# Fitting a nanobody to the acidic helices of an ACB domain

An acidic protein surface poses a chemical problem. Its carboxylates are comfortable in water, and a binder that covers them has to offer something in return while also fitting the greasy side chains in between. The site here, on an ACB domain-containing protein from Bacillariaceae, mixed aspartates and a glutamate with a lysine, alanines, leucines and a phenylalanine, spread over helices and a connecting loop.

The binder was a 126-residue nanobody that reached the site with all three of its CDR loops. None of the designs was made or tested, so every structure and binding effect below is a computed prediction.

Target sequence: MSDLKAKFEEAAEKARVVQGVSNDDKLKLYGLFKQATQGPIGDRARPSLFSPTERAKFDAWAAFDDIDKQTAMTEYVALVATL

Starting nanobody: QVQLVESGGGLVQAGDSLRLSCAASGRTFRIQAMAWFRQAPGKEREFVAAIKRNGRKTYYADSVRGRFTISKDNAKNTVNLRMNSLKSEDTAIYYCAALDSFAYTREELINAKYYWGQGTQVTVSS

The two are predicted to dock like this:
Amino acid sequence: MSDLKAKFEEAAEKARVVQGVSNDDKLKLYGLFKQATQGPIGDRARPSLFSPTERAKFDAWAAFDDIDKQTAMTEYVALVATL
Amino acid sequence: QVQLVESGGGLVQAGDSLRLSCAASGRTFRIQAMAWFRQAPGKEREFVAAIKRNGRKTYYADSVRGRFTISKDNAKNTVNLRMNSLKSEDTAIYYCAALDSFAYTREELINAKYYWGQGTQVTVSS
């Protein structure tokens, strides 16, 4: 739905400038954004132990593989509204 | 704000089965894992089982492994605990718990900060 996509894009812009966001919430935002824009992570290989930031981002995306893109957009908007 | 309501507790005989349910409401989109803990009289609260939001990973305390099964219904924001082959030492108040942070190991899940339900009593008579 075009209205939801617009709300999602607005929320993404707000998330870029919001201050004081915990690392955990930053990872939730990342994971929901990836799920919303690219769908499930699928069979992608988990990054090396020597890349801990990339592993955390991978795991955050994988955490939301149970929802479709529309639901991920809705959850993203809701999360940003709590920041 | 996540609110949790447990149901399904009661008095049963040793060897019986029981199913606990927990309904989550409020900001459920924040939940990353659901868990059950229990507290017997005179004992510390102990971890029973956990399930990640996407349902792909489950964790169990050694004392319940093979007897209890945790599952969730995403459409209803509920988590269930099926308890088979109940023993008198399973007598406790069972608490539903929700976690809004990431956790990837059993130790992290045991030590996490949770939103807590009110608890439901399970009593197993011999």

Residues are numbered sequentially along each chain, without an antibody numbering scheme. Each design made one substitution in the best nanobody so far, the current lead, and was compared with it.

## CDR3 and the edge of CDR1

The first design changed the nanobody's Tyr104 to His, in CDR3, and was predicted to boost binding. Both rings lay against the target's Asp59. Histidine is smaller and can carry a positive charge, which may suit an acidic neighbor, but the contacts did not explain the gain. Elsewhere, the nanobody's Arg53 even lost a salt bridge to the target's Asp66. This design became the current lead.

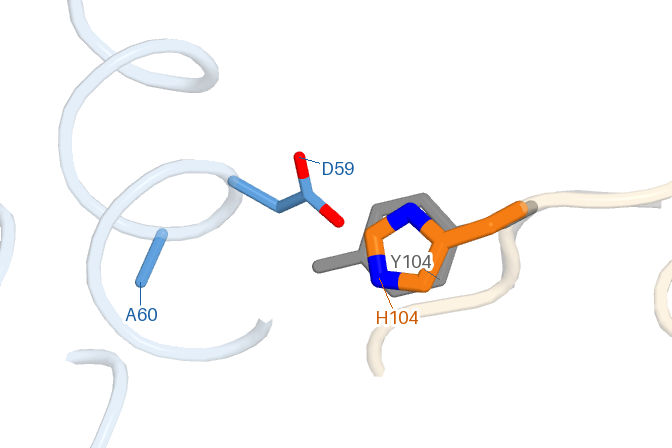
Tyr104 to His beside the target's Asp59 and Ala60, with the old side chain in gray, the new one in orange and target residues in blue. Only one of the repeated predictions is pictured each time, with dashes for its possible hydrogen bonds; the text follows the consensus of the predictions, so the two can differ.

Phe102 to Pro, in the same loop, was expected to hurt badly. The phenylalanine had rested on the target's Leu27, Lys28 and Ala60, and with proline the complex could not be modelled reliably. Proline lacks the reach to cover that patch and also constrains the backbone, either of which could have been responsible.

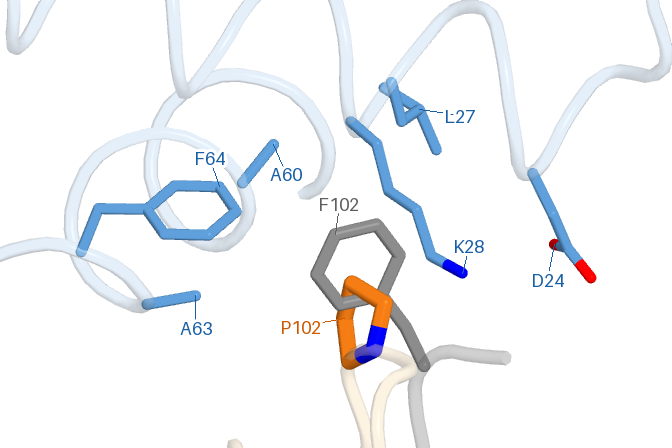
Phe102 to Pro, with the target's Asp24, Leu27, Lys28, Ala60, Ala63 and Phe64.

Phe102 to Trp was predicted to diminish binding sharply as well. Tryptophan kept the aromatic character, yet it too left the nanobody's placement uncertain. With both a smaller and a larger residue faring so poorly, the space between the target's Leu27, Lys28 and Ala60 seemed closely matched to a phenyl ring. Phe102 stayed.

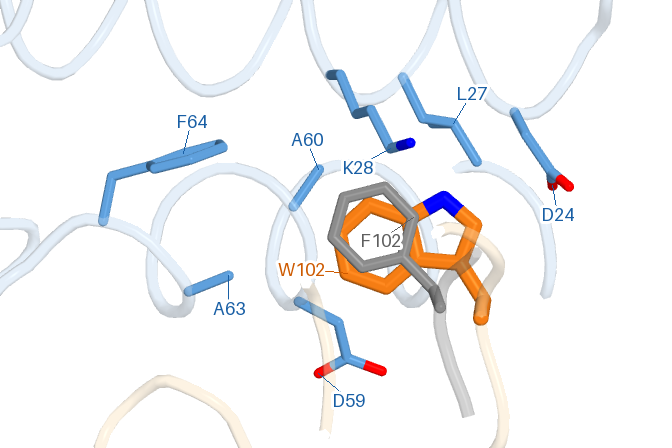
Phe102 to Trp among target residues including Leu27, Lys28, Asp59, Ala60 and Phe64.

In CDR1, Arg27 to Gln was expected to help. The arginine had leaned on the target's Thr82 without forming a salt bridge, whereas glutamine only grazed that threonine. The nanobody's Asp100 also ended up near the target's Asp25, a pairing of like charges. Neither change accounted for the improvement, though the arginine was evidently dispensable. Gln27 joined His104 in the current lead.

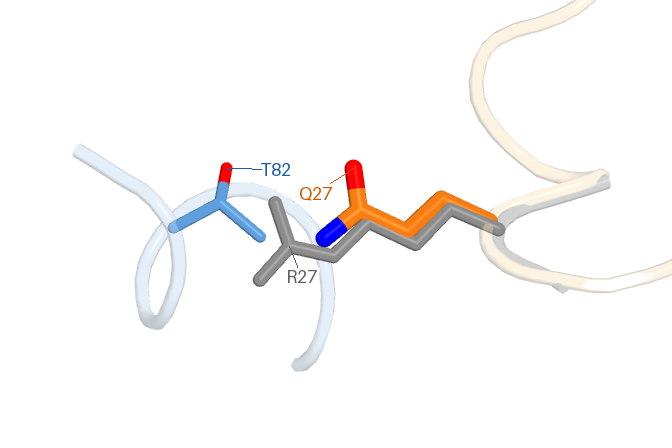
Arg27 to Gln next to the target's Thr82.

Ser101 to Gly, back in CDR3, left predicted binding essentially unchanged. Serine had sat against the target's Asp24, and glycine kept little of that contact, while the nanobody's Arg30 gained a backbone hydrogen bond to the target's Lys28. Either the changes offset each other or neither mattered much. The current lead kept its serine.

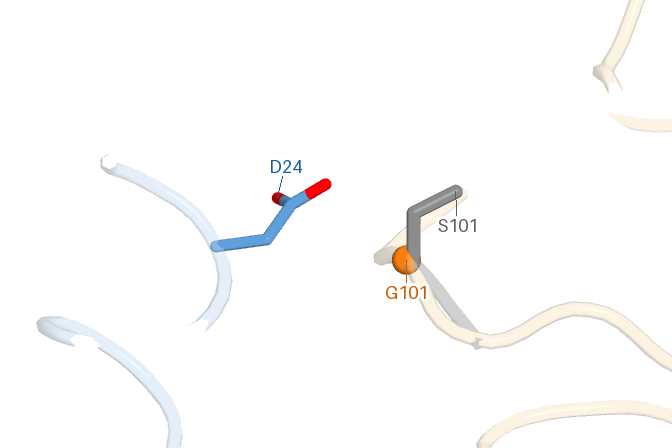
Ser101 to Gly beside the target's Asp24.

## Side chains facing Asp25, Glu75 and Asp59

A large loss of binding was predicted for Arg30 to Asp in CDR1. The arginine had formed a salt bridge with the target's Asp25 and a hydrogen bond to Thr82, despite lying near the positive Lys28. Aspartate might have suited that lysine, but it was much shorter and carried the same charge as Asp25. No dependable binding arrangement emerged.

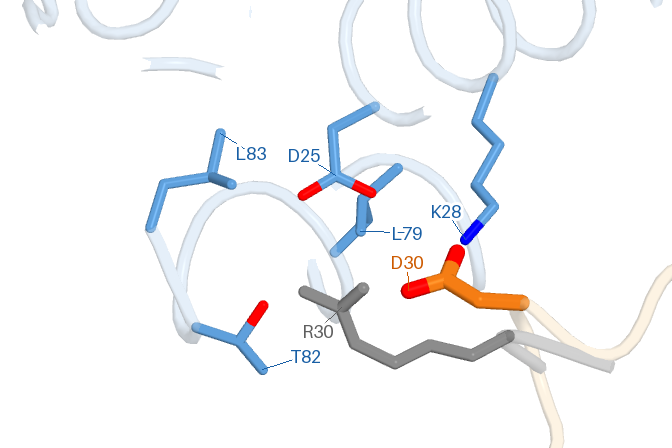
Arg30 to Asp, laid onto the earlier design's pose, with the target's Asp25, Lys28, Leu79, Thr82 and Leu83.

Arg53 to Thr, in CDR2, was expected to hurt severely. This arginine had done two jobs, lying against the target's Phe64 and pairing its charge with Glu75. Short, neutral threonine was poorly equipped for either, and the model no longer settled on a clear position for the nanobody.

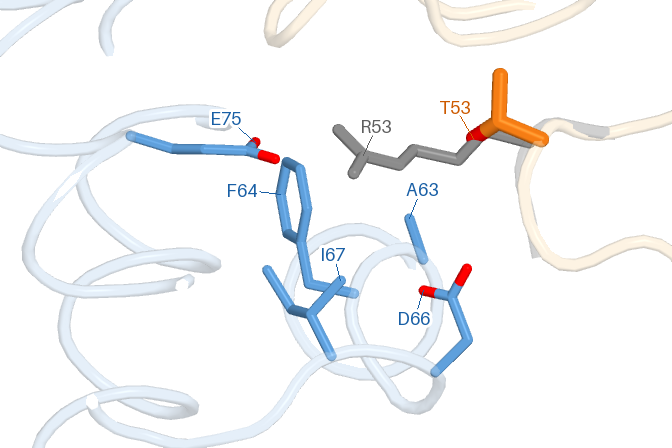
Arg53 to Thr, laid onto the earlier design's pose, near the target's Phe64, Asp66 and Glu75.

With Arg53 to Gly, the prediction was again for greatly diminished binding, and the docking was similarly uncertain. Glycine has no side chain to offer the target's Phe64 or Glu75. The result suggested that threonine's trouble had gone beyond its branched shape, since simply clearing the space was no remedy.

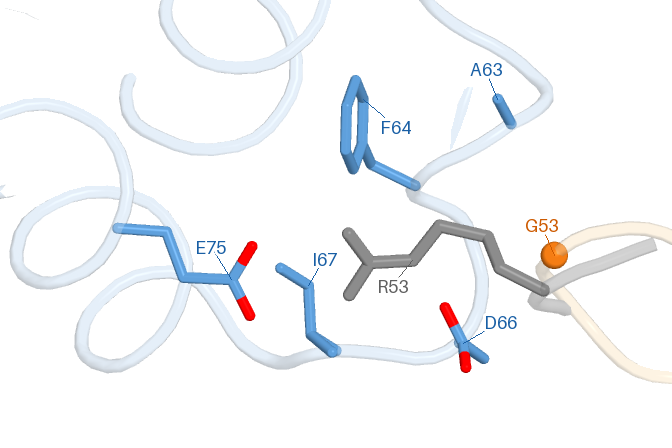
Arg53 to Gly, overlaid on the earlier design's pose, with the target's Phe64, Asp66 and Glu75.

His104 to Lys, in CDR3, was predicted to diminish binding. Histidine had rested on the target's Asp59, but lysine made no lasting contact with the target, despite its complementary charge. Tyrosine and histidine had both held that contact, so a flat ring probably served better here than a flexible chain with a charged tip. His104 was retained.

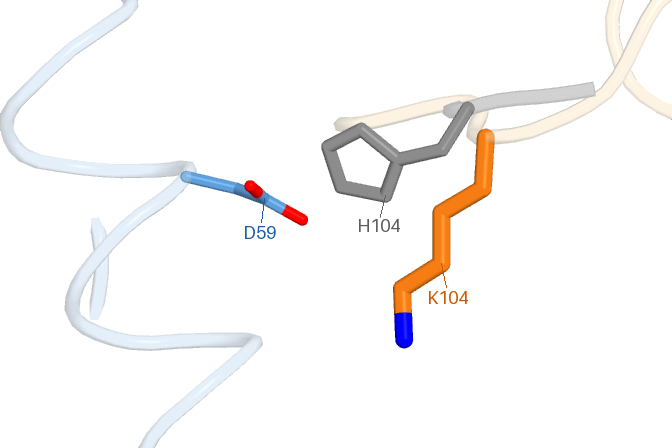
His104 to Lys beside the target's Asp59.

Arg53 to Phe was expected to hurt a great deal. In principle, a phenyl ring could have replaced arginine's packing against the target's Phe64, but it could not form the salt bridge to Glu75. The complex had no trustworthy structure, which suggested that bulk alone was insufficient at this position.

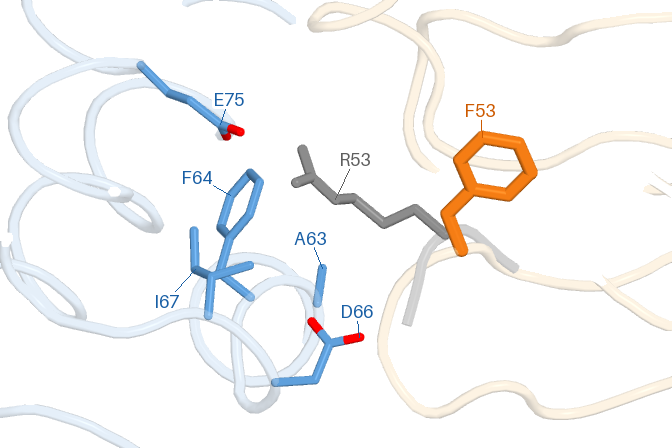
Arg53 to Phe near the target's Ala63, Phe64, Asp66, Ile67 and Glu75.

## Around Lys28 and Phe64

Gln32 to Leu, in CDR1, was predicted to boost binding. In the current lead, glutamine touched only the target's Lys28, while leucine lay against both Lys28 and Phe64. The nanobody's Arg30 also gained a backbone hydrogen bond to Lys28. A lysine's stem is hydrocarbon, so together with the phenyl ring it plausibly made a better home for leucine than for a polar amide. Leu32 was carried forward with Gln27 and His104.

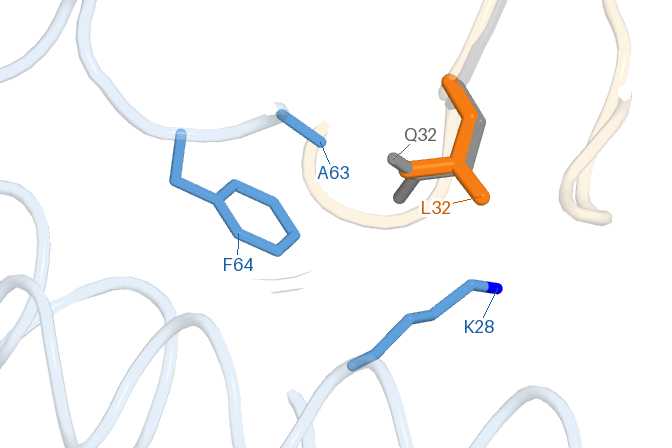
Gln32 to Leu with the target's Lys28, Ala63 and Phe64.

Applied to that new lead, Arg30 to Ser was expected to hurt heavily. Arginine had been linking the target's Asp25, Lys28 and Thr82, and without it the binding geometry could not be established. Serine, unlike aspartate, brought no negative charge. The common problem therefore appeared to be the loss of arginine's reach and positive charge, more than any added repulsion.

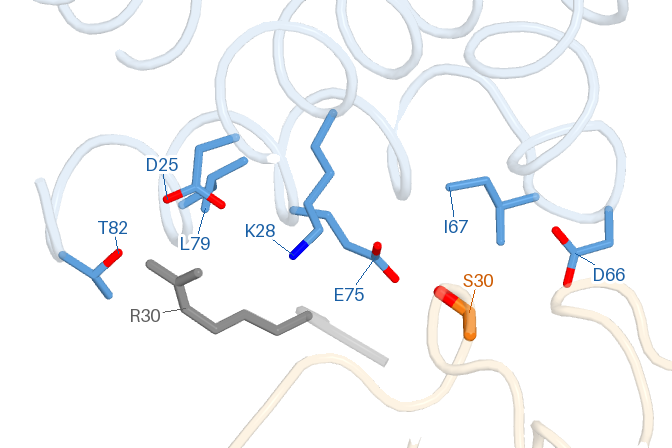
Arg30 to Ser, laid onto the earlier design's pose, with target residues including Asp25, Lys28, Leu79 and Thr82.

Predicted binding also diminished steeply with Arg53 to Ser. The serine just brushed the target's Asp66, and the contacts with Phe64 and Glu75 were gone. Threonine, glycine, phenylalanine and serine had all lacked arginine's combination of length and positive charge, the likeliest reason that none could stand in for it.

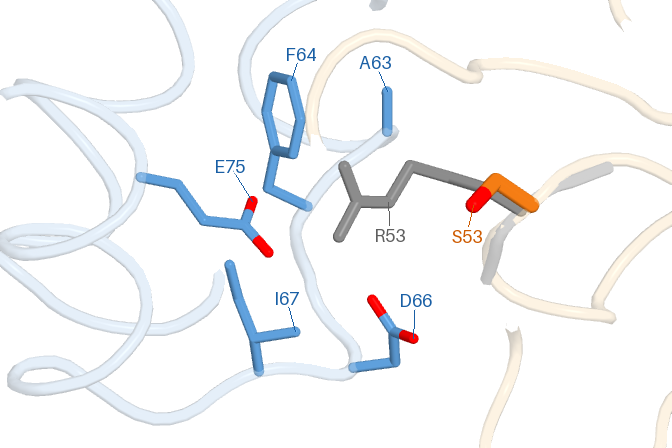
Arg53 to Ser near the target's Phe64, Asp66 and Glu75.

Phe29 to Ile, in CDR1, was predicted to diminish binding markedly. Phenylalanine had spread across Glu75, Ala78, Leu79 and Thr82 on the target's C-terminal helix. Isoleucine kept Glu75 but otherwise shifted to the target's own Leu32 and Phe64, and the nanobody's Arg56 stopped packing against the target's Asp65. Both side chains are hydrophobic, so the helix face probably needed the ring's broad, flat shape. Phe29 remained.

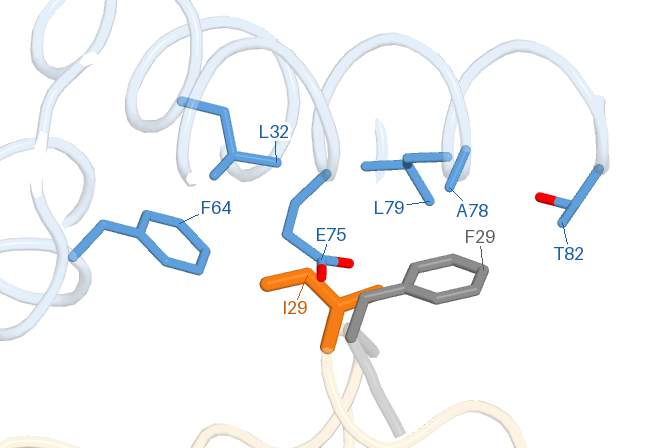
Phe29 to Ile with the target's Leu32, Phe64, Glu75, Ala78, Leu79 and Thr82.

## CDR2 and the Asp65 loop

The substitution Asn54 to Ser was expected to hurt. Asparagine had hydrogen-bonded to the target's Asp65 and the backbone of Ala62 while resting against Asp66. Serine only skimmed the two aspartates, and the nanobody's Arg56 lost its packing on Asp65. A short hydroxyl apparently could not span the partners that the amide had reached, so Asn54 stayed.

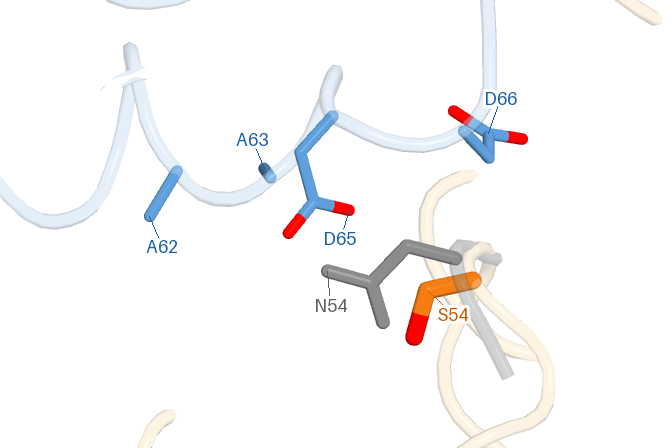
Asn54 to Ser with the target's Ala62, Ala63, Asp65 and Asp66.

For Arg56 to Gly, too, the prediction was diminished binding. Arginine had lain along the target's Asp65 and formed a salt bridge with it, whereas glycine had no persistent contact. Its neighbors rearranged: the nanobody's Asn54 traded its contacts with Asp65 and Asp66 for packing on Ala62 and Ala63, and Arg53 came to rest on Asp66. The new packing seemingly did not make up for the lost polar bonds, and Arg56 was kept.

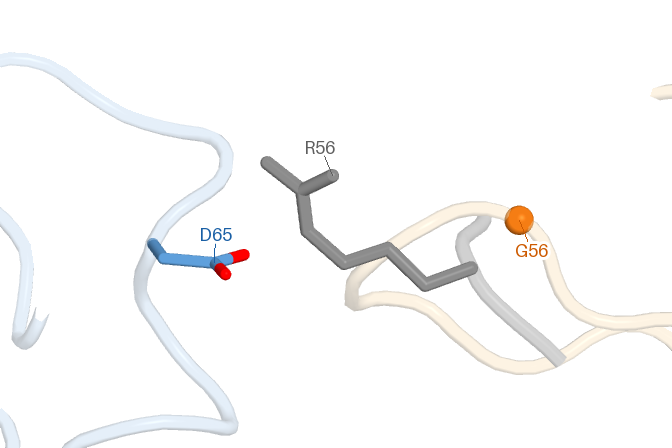
Arg56 to Gly beside the target's Asp65.

## The whole interface

The best design overall combined Tyr104 to His, Arg27 to Gln and Gln32 to Leu. It was predicted to bind far better than the starting nanobody, and its interface was modelled with confidence.

Final nanobody: QVQLVESGGGLVQAGDSLRLSCAASGQTFRILAMAWFRQAPGKEREFVAAIKRNGRKTYYADSVRGRFTISKDNAKNTVNLRMNSLKSEDTAIYYCAALDSFAHTREELINAKYYWGQGTQVTVSS

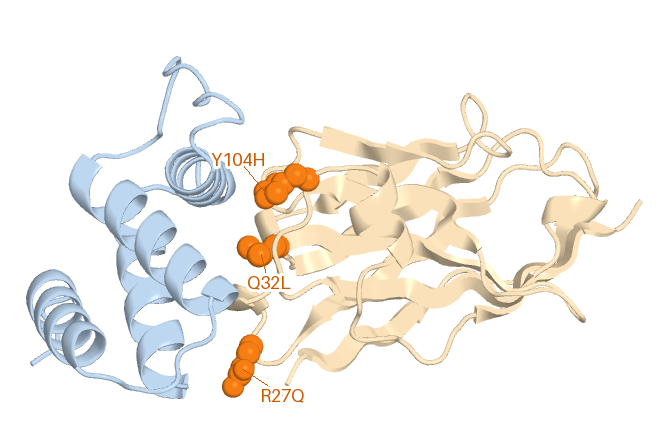
The final complex, with the target in pale blue, the nanobody in pale orange and the side chains that differ from the start as orange spheres.

The predictions favored long, positive side chains where they could pair with a particular target acid: Arg30 with Asp25, Arg53 with Glu75 and Arg56 with Asp65. Arg30 and Arg53 were the most sensitive of these, and Asn54 added hydrogen bonds beside the Asp65 loop. Positive charge was not favored everywhere, since glutamine outdid arginine at position 27 and histidine outdid lysine at 104.

Between the charges, the predictions favored hydrophobic residues of the appropriate shape. These were Phe29 on the target's C-terminal helix, Phe102 against Leu27, Lys28 and Ala60, and Leu32 against Lys28 and Phe64. For a binder in this pose, they argued against replacing the salt-bridging arginines, shortening Asn54, or exchanging either phenylalanine for a differently shaped side chain merely because it is also hydrophobic.